Q: Which surface of the target does this nanobody cover?

A: A helix and neighbouring loops of an antitoxin Xre/MbcA/ParS-like toxin-binding domain-containing protein from Phyllobacteriaceae. All structures and outcomes here come from comparing computed models, not from measurements.

Q: The target sequence is MTVRAETAVINSLKSSGFTLPEITRLVVSKRSLERRQQNREPLSATESDRALRLSRIHDHAVRVFGSAEKANRWLRKPSRALDGVVPLDLLASETGAHIVDSELHAIDHGMFA

The starting nanobody, our first template, is QVQLVESGGGLVQAGASLRLSCAASGSTSIKRVLNMGWYRQAPGKQRELVAAINNSDGYTNYADSVKGRFTISRDRAKNMVYLQMNSLKPEDTAVYYCNFATIAGGRLSESWGQGTQVTVSS

Structure prediction before any mutation:
């Protein structure tokens, strides 16, 4: 059962380096976020899953690249391994997130091989 | 165009096992498939990821609710993906969908099967 996260999780994502436009594109629409904050409502189960997805992928990227700055740069640059797609744009879906997660795994293995 | 056909669903009692299979057919090169996975959708709920596997290196991810009970695998030669479901619970009741994903034209492109029903009675 999915836990519904408080809207305060949005501040945690901003601290990780996600901008509000990125968050409203990937996690919760601007209108929904404003309504939930106004009504002191938690994010929906779906929105909470999306927030956790971003957090998980960011943590993985930081482990692979060694710093938040490098991780944030990689997430926003077109990737040759992903046929020129920006990794951040794939985080709009679970399938896309797994593709990004797999690429981070592959980079991590090449770093040690 | 890739066509996906799921099989292996059914009605079982809690604690039982099922193995789902997904066959890919059509003219699309399997080399371009980056990801294969299983999703499920229970009545009144959104479709959720159950398990995914990277086609190239076999790297897997699982939903927390199925970790330790479900195993995804693939057979690249046969263009097959499988989901072994052990220790089934009534909460696992859903239509299970196979998904193949690639990147084409700078965009994520997904193919979906028609679904197979899994029902777990208490």
């Amino acid at each position: 059962m999915t836990v519904r996260a408080e809207t305060a999780v949005i501040n945690s994502l901003k601290s990780s380096g996600f901008t509000l436009p990125e968050i409203t594109r990937l996690v919760v629409s601007k209108r929904s976020l404003e309504r939930r904050q106004q009504n002191r409502e938690p994010l929906s189960a779906t929105e909470s899953d999306r927030a956790l997805r971003l957090s998980r992928i960011h943590d993985h990227a930081v482990r692979v690249f060694g710093s938040a700055e490098k991780a944030n740069r990689w997430l926003r640059k077109p990737s040759r391994a992903l046929d020129g797609v920006v990794p951040l744009d794939l985080l709009a879906s679970e399938t896309g997130a797994h593709i990004v997660d797999s690429e981070l795994h592959a980079i991590d293995h090449g770093m040690f091989a | 165009q890739v066509q996906l056909v799921e099989s292996g669903g059914g009605l079982v009692q809690a604690g039982a096992s099922l193995r789902l299979s997904c066959a890919a057919s059509g003219s699309t090169s399997i080399k371009r498939v980056l990801n294969m996975g299983w999703y499920r959708q229970a009545p009144g709920k959104q479709r959720e990821l159950v398990a995914a596997i990277n086609n190239s290196d076999g790297y897997t991810n699982y939903a927390d609710s199925v970790k330790g009970r479900f195993t995804i695998s693939r057979d690249r030669a046969k263009n097959m993906v499988y989901l072994q479901m052990n220790s089934l619970k009534p909460e696992d009741t859903a239509v299970y969908y196979c998904n193949f994903a690639t990147i084409a034209g700078g965009r994520l492109s997904e193919s979906w099967g028609q679904g197979t029903q899994v029902t777990v009675s208490s």

Binder Leu34 touches target Ile99, Asn54 touches target Ser102, and Tyr59 lies across target His98, Asp101, Ser102 and His105. Would Leu34→Phe + Asn54→Leu + Tyr59→Gly help or hurt?

A: Hurt badly, the prediction says. No reliable pose emerges; losing the tyrosine's broad contact is a plausible cause.

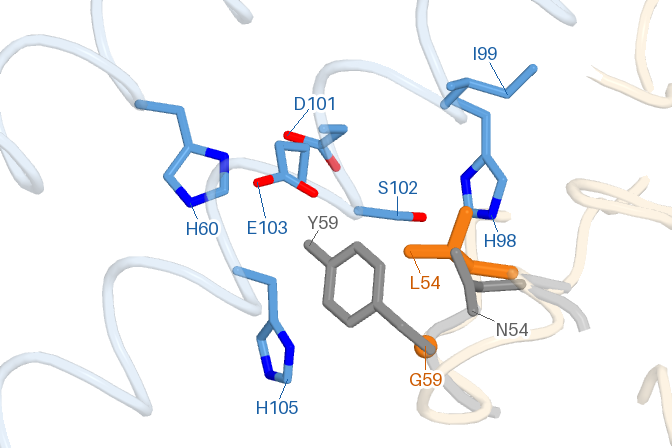
Tyr59→Gly and Asn54→Leu overlaid on the template's pose near target His98 and Ser102, with old side chains gray, new ones orange and target residues blue. Here and below, any dashes link polar atoms that lie close in one sampled model; some don't hold up in repeat predictions, and the text doesn't count them.

Q: Binder Ala101 grazes target Thr95 and Ile99. Before I order Asn54→Gly + Tyr59→Thr + Ala101→Pro, does it hurt binding?

A: Yes, predicted binding suffers greatly, with no dependable placement. The ring is gone again, and proline may also distort CDR3.

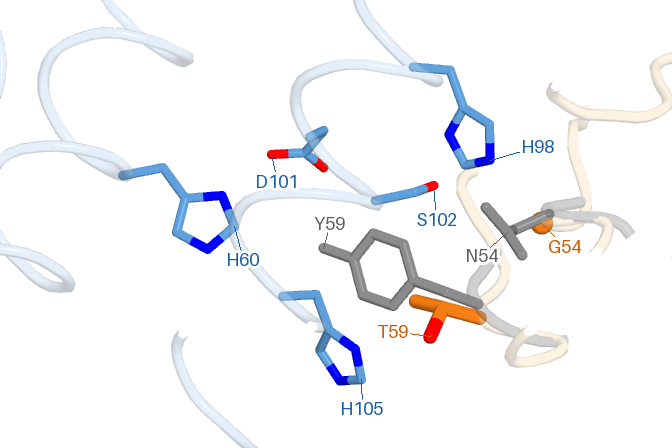
Tyr59→Thr and Asn54→Gly overlaid near target His98 and Ser102.

Q: Binder Thr60 skims target His98, while Ile103 rests against target Leu82, Asp83, Val85 and Leu90. Is Tyr59→Gly + Thr60→Ser + Ile103→Leu likely to strengthen binding?

A: No, it is predicted to weaken it severely. The pose is unresolved, and losing Tyr59 remains a suspect.

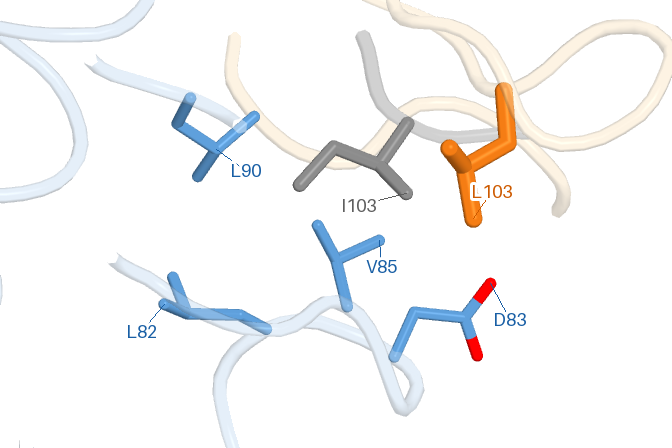
Ile103→Leu beside target Leu82 and Val85.

Q: Binder Asn35 hydrogen-bonds to target His98, which binder Ala52 also touches. Is Asn35→Ser + Ala52→Ser a gain or a loss?

A: Seemingly a wash, as modelled. The pose shifts, leaving Ser35 against target Ile99. New framework packing on target His98 may offset lost hydrogen bonds. The template stays.

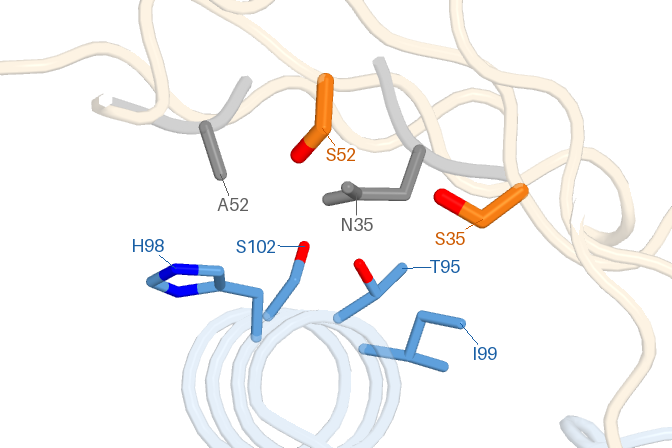
Asn35→Ser and Ala52→Ser near target His98 and Ile99.

Q: Binder Glu110 hydrogen-bonds to target Thr95, and Ile103 meets the target loop. Does binding survive Ile103→Phe + Glu110→Lys intact?

A: No, predicted binding weakens sharply, without a credible pose. Added bulk or reversed charge in CDR3 could be responsible.

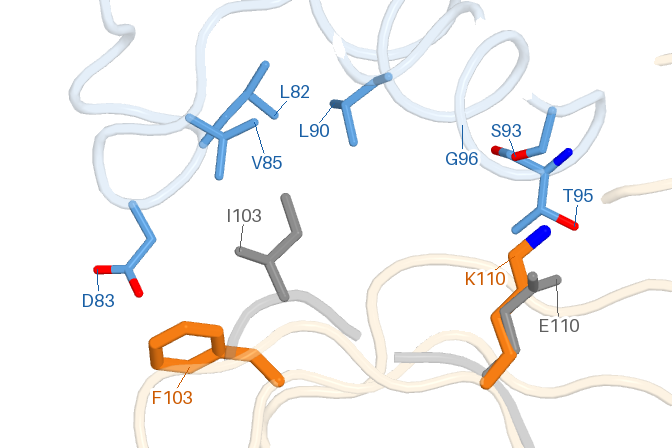
Ile103→Phe and Glu110→Lys overlaid near target Val85 and Thr95.

Q: Binder Tyr59 and Asn61 both hydrogen-bond to target Asp101. Could Tyr59→Arg + Asn61→Glu cost some grip?

A: Yes, the modelled grip loosens. In a shifted pose, Arg59 forms a salt bridge with target Glu103, but Glu61 hardly makes contact. Target Asp101 may disfavor an acidic neighbour.

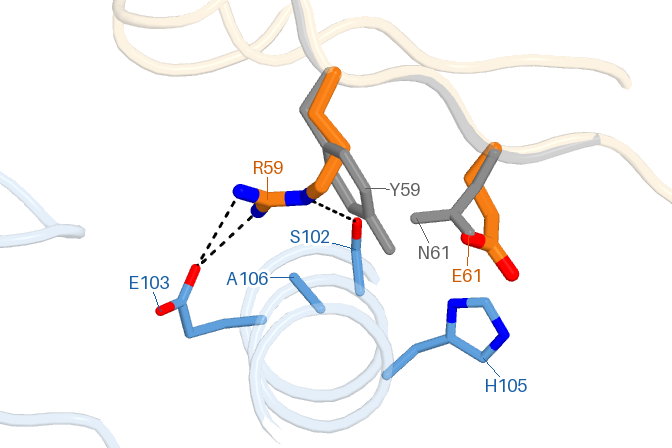
Tyr59→Arg and Asn61→Glu in the new pose, near target Ser102 and Glu103.

Q: Binder Leu34 touches target Ile99, while Asn35 and Asn61 hydrogen-bond to target His98. Would Leu34→Met + Asn35→Ala + Asn61→Thr help or hurt?

A: Help, by prediction, and this becomes the template. Met34 and Ala35 contact target Ile99, and Thr61 keeps the histidine bond. Binder Asn54 and Asn99 gain hydrogen bonds to target Ser102 and Thr95, respectively. Alanine may suit the nonpolar isoleucine better than asparagine does.

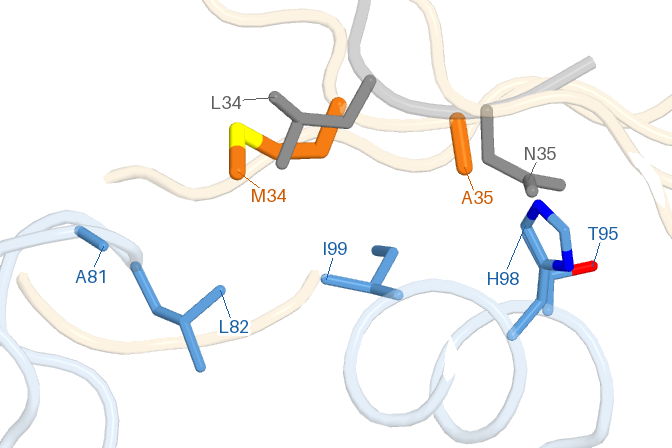
Asn35→Ala and Leu34→Met near target His98 and Ile99.

Q: Binder Tyr59 and Thr61 share target His98, and Ile103 touches target Asp83 and Val85. Before I order Tyr59→Phe + Thr61→Lys + Ile103→Val, does it hurt?

A: Yes, computed binding suffers. Val103 keeps its contacts, but Phe59 loses target Asp101 and His105. Lys61 pairs with target Glu94 yet approaches target Arg56, so repulsion may compound the missing hydroxyl.

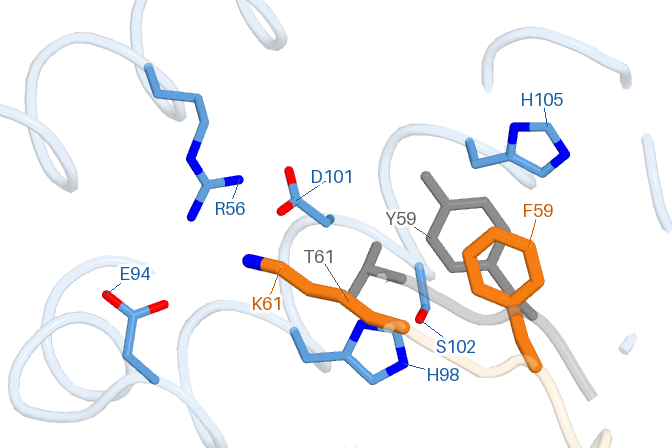
Tyr59→Phe and Thr61→Lys near target Arg56, Glu94 and His98.

Q: Binder Thr61 hydrogen-bonds to target His98, and Glu110 now to target Ser93. Is Thr61→Tyr + Glu110→Asp likely to strengthen binding?

A: No, much weaker binding is expected. Both bonds vanish, though Tyr61 still touches the histidine. Tyrosine is perhaps too long, and aspartate too short.

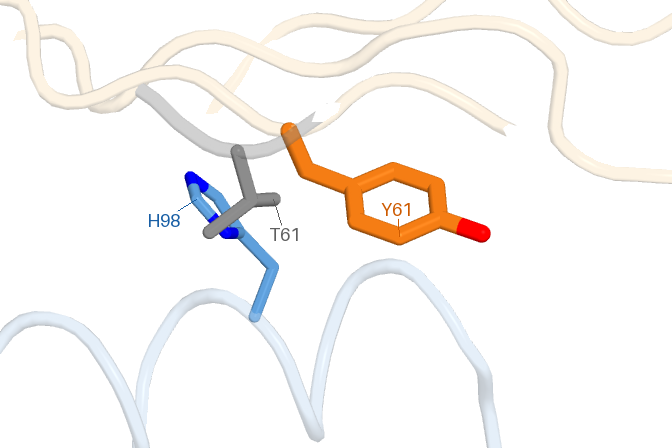
Thr61→Tyr beside target His98.

Q: Binder Met34 and Ala35 touch target Ile99, and Thr61 holds target His98. Is Met34→Leu + Ala35→Thr + Thr61→Asn a gain or a loss?

A: Seemingly neither in the prediction, so the template stays. Thr35 and Asn61 both hydrogen-bond to target His98. Only Thr35 distinguishes this variant from the start, suggesting that replacing Asn35 mattered in the earlier gain.

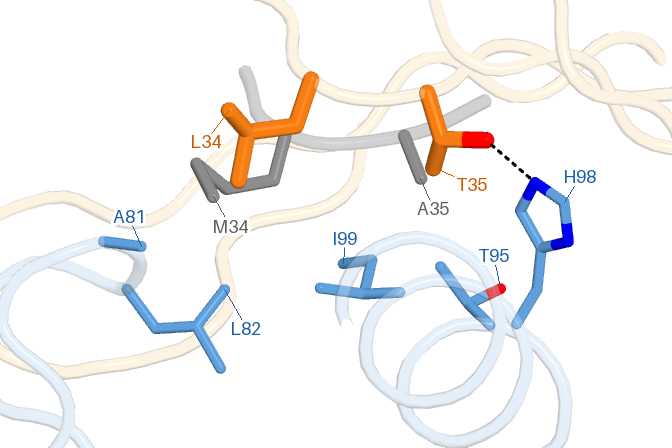
Ala35→Thr and Met34→Leu near target His98 and Ile99.

Q: Binder Asn54 hydrogen-bonds to target His98 and Ser102, while Met34 meets target Ile99. Does binding survive Met34→Leu + Asn54→Asp intact?

A: No, modelled binding weakens. Both positions keep their contacts, which leaves the decline unexplained.

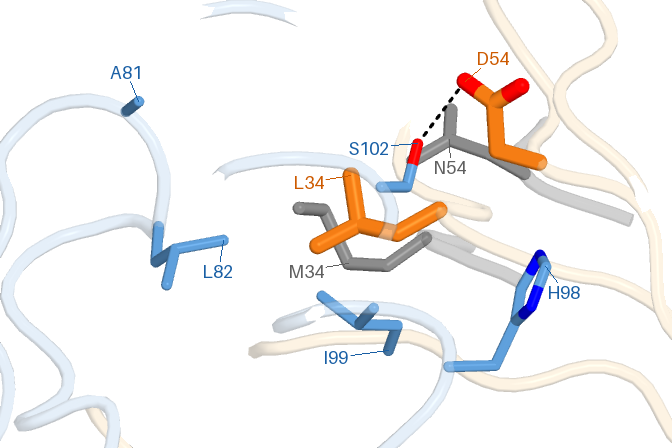
Asn54→Asp and Met34→Leu near target Ile99 and Ser102.

Q: Binder Asn99 hydrogen-bonds to target Thr95; Ile103 contacts target Val85, which binder Arg107 merely brushes. Could Asn99→Gly + Ile103→Leu + Arg107→Gln cost some grip?

A: Yes, the predicted grip loosens. Leu103 trades target Asp83 for Leu82, and Gln107 stays peripheral. Glycine loses the threonine bond, a possible cause.

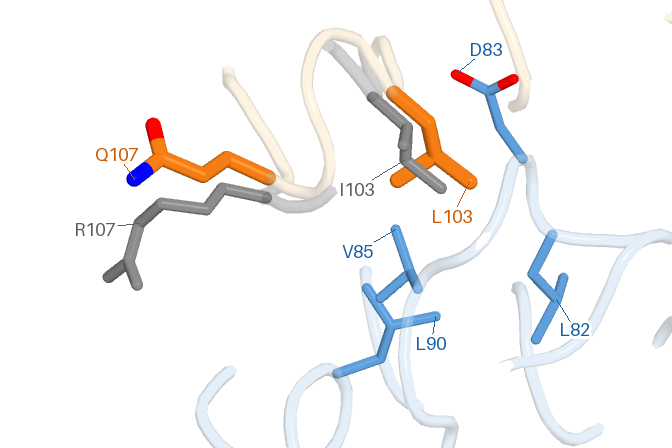
Ile103→Leu and Arg107→Gln near target Leu82 and Val85.

Q: Binder Asn54 bonds to target Ser102, and Ser56 grazes target Ala113. Would Asn54→Arg + Ser56→Ala help or hurt?

A: Hurt, as computed. Ala56 has no stable contact. Arg54 gains a salt bridge to target Glu103 but loses the serine hydrogen bond, suggesting that a compact polar group fits better.

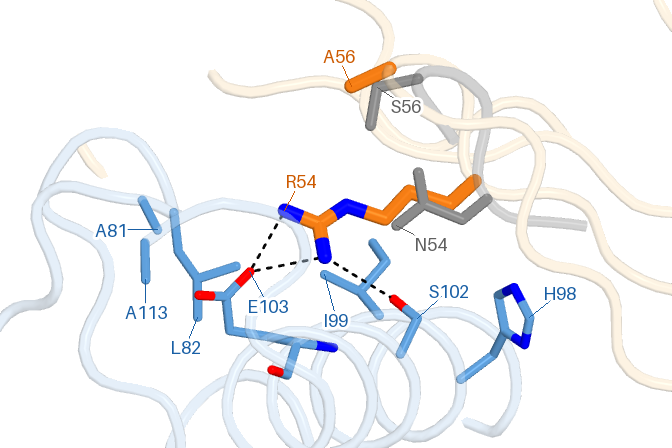
Asn54→Arg and Ser56→Ala near target Ser102, Glu103 and Ala113.

Q: Take those same positions plus binder Val33, which has no stable target contact. Before I order Val33→Ile + Asn54→Asp + Ser56→Gly, does it hurt?

A: No, it is predicted to be essentially neutral, and the template stays. Asp54 retains asparagine's bonds, while Ile33 and Gly56 lack lasting contacts. Aspartate's effect seems to depend on the accompanying mutations.

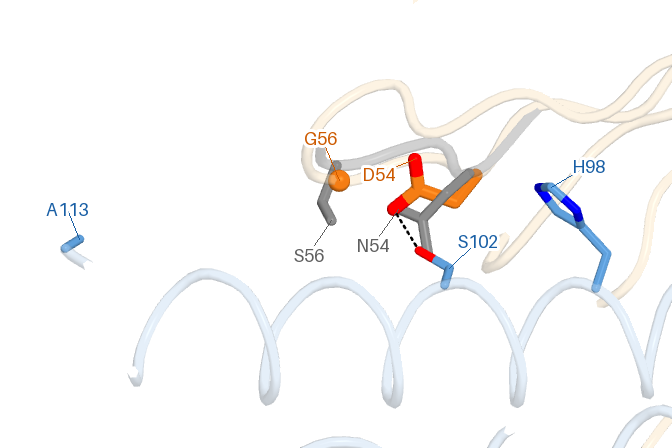
Asn54→Asp and Ser56→Gly near target His98, Ser102 and Ala113.

Q: Binder Ala35 touches target Ile99, and Tyr59 spans the target helix. Is Ala35→Ile + Tyr59→Asn likely to strengthen binding?

A: No, a large weakening is predicted. Ile35 keeps its contact, but Asn59 reaches only target His105. A small amide probably cannot cover the ring's footprint.

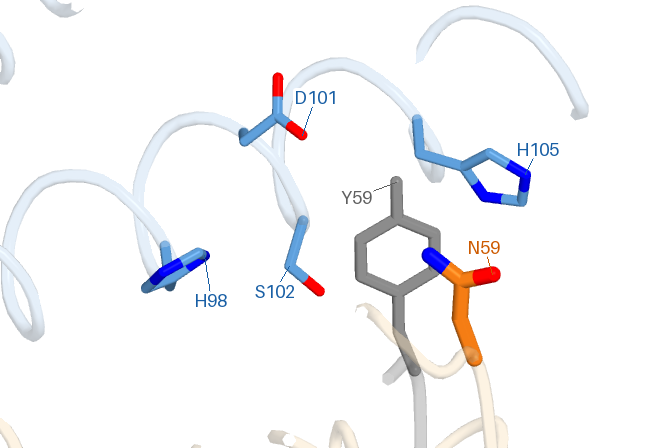
Tyr59→Asn near target His98 and His105.

Q: Binder Arg32, unlike Tyr59, has no steady partner on the target. Is Arg32→Asn + Tyr59→Thr a gain or a loss?

A: Seemingly a heavy loss, as modelled. Neither new residue holds the target, and binder Asn54 loses target Ser102. The tyrosine may help seat the rest of CDR2.

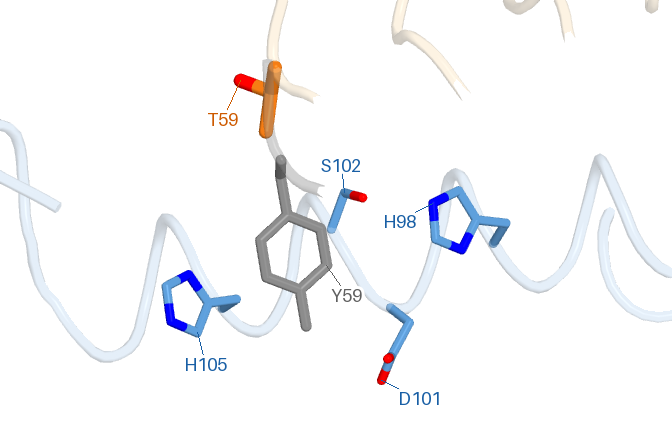
Tyr59→Thr near target His98 and Ser102.

Q: Binder Asp57 just reaches target Ser102, and Gly106 skims target Asp83 and Val85. Does binding survive Asp57→Asn + Gly106→Arg intact?

A: Yes, and predicted binding improves, making this the template. Asn57 hydrogen-bonds to target Ser102, and Arg106 lies against target Gly84. Both mutations make the binder more positive, which may suit this acidic patch, though neither is tested alone.

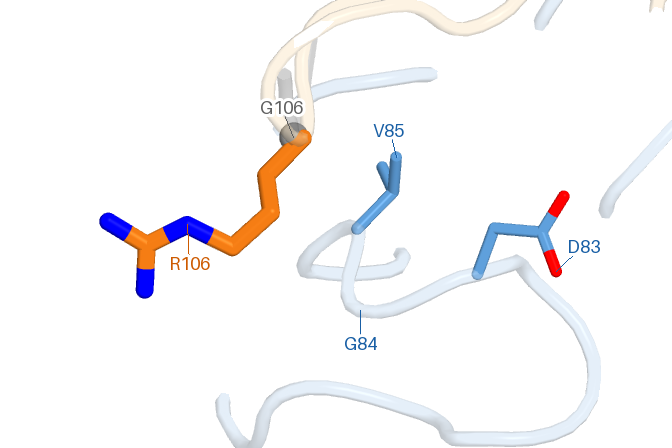
Gly106→Arg beside target Asp83, Gly84 and Val85.

Q: Which design is best overall?

A: The one carrying Leu34→Met + Asn35→Ala + Asp57→Asn + Asn61→Thr + Gly106→Arg. It is predicted to be far better than the start, with moderate confidence in its interface.

Its sequence is QVQLVESGGGLVQAGASLRLSCAASGSTSIKRVMAMGWYRQAPGKQRELVAAINNSNGYTTYADSVKGRFTISRDRAKNMVYLQMNSLKPEDTAVYYCNFATIAGRRLSESWGQGTQVTVSS

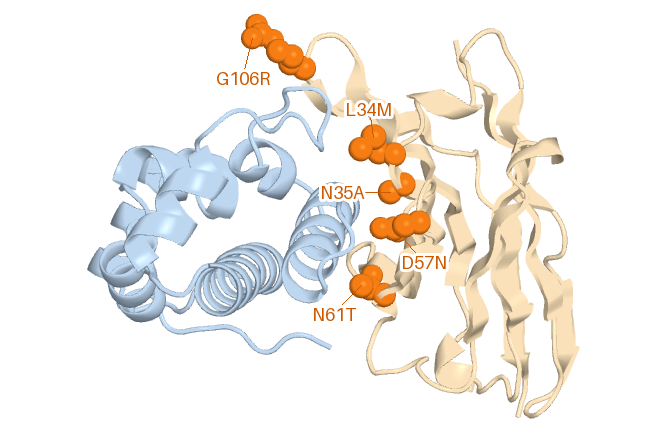
The final complex, with the target pale blue, the binder pale orange and mutated side chains as orange spheres.

Q: What does this target want from a binder?

A: The predictions favor binder Tyr59 lying along the target helix from His98 to His105, surrounded by compact hydrogen-bonding residues at binder positions 54, 57 and 61. Target Ile99 suits a hydrophobic side chain at binder position 34, with alanine or threonine at 35. Binder Tyr39 and Asn99 bond to target Thr95, Glu110 reaches target Ser93, and framework Gln46 bonds to target Thr46 and Asp49. Binder Ile103 and Arg106 cover the target loop.

The predictions disfavor replacing binder Tyr59, placing bulky or charged residues at 61, enlarging 54, and shortening Glu110 or reversing its charge. New salt bridges do not rescue the variants that gain them at 54, 59 or 61. Because the mutations come in groups, these individual preferences remain inferences.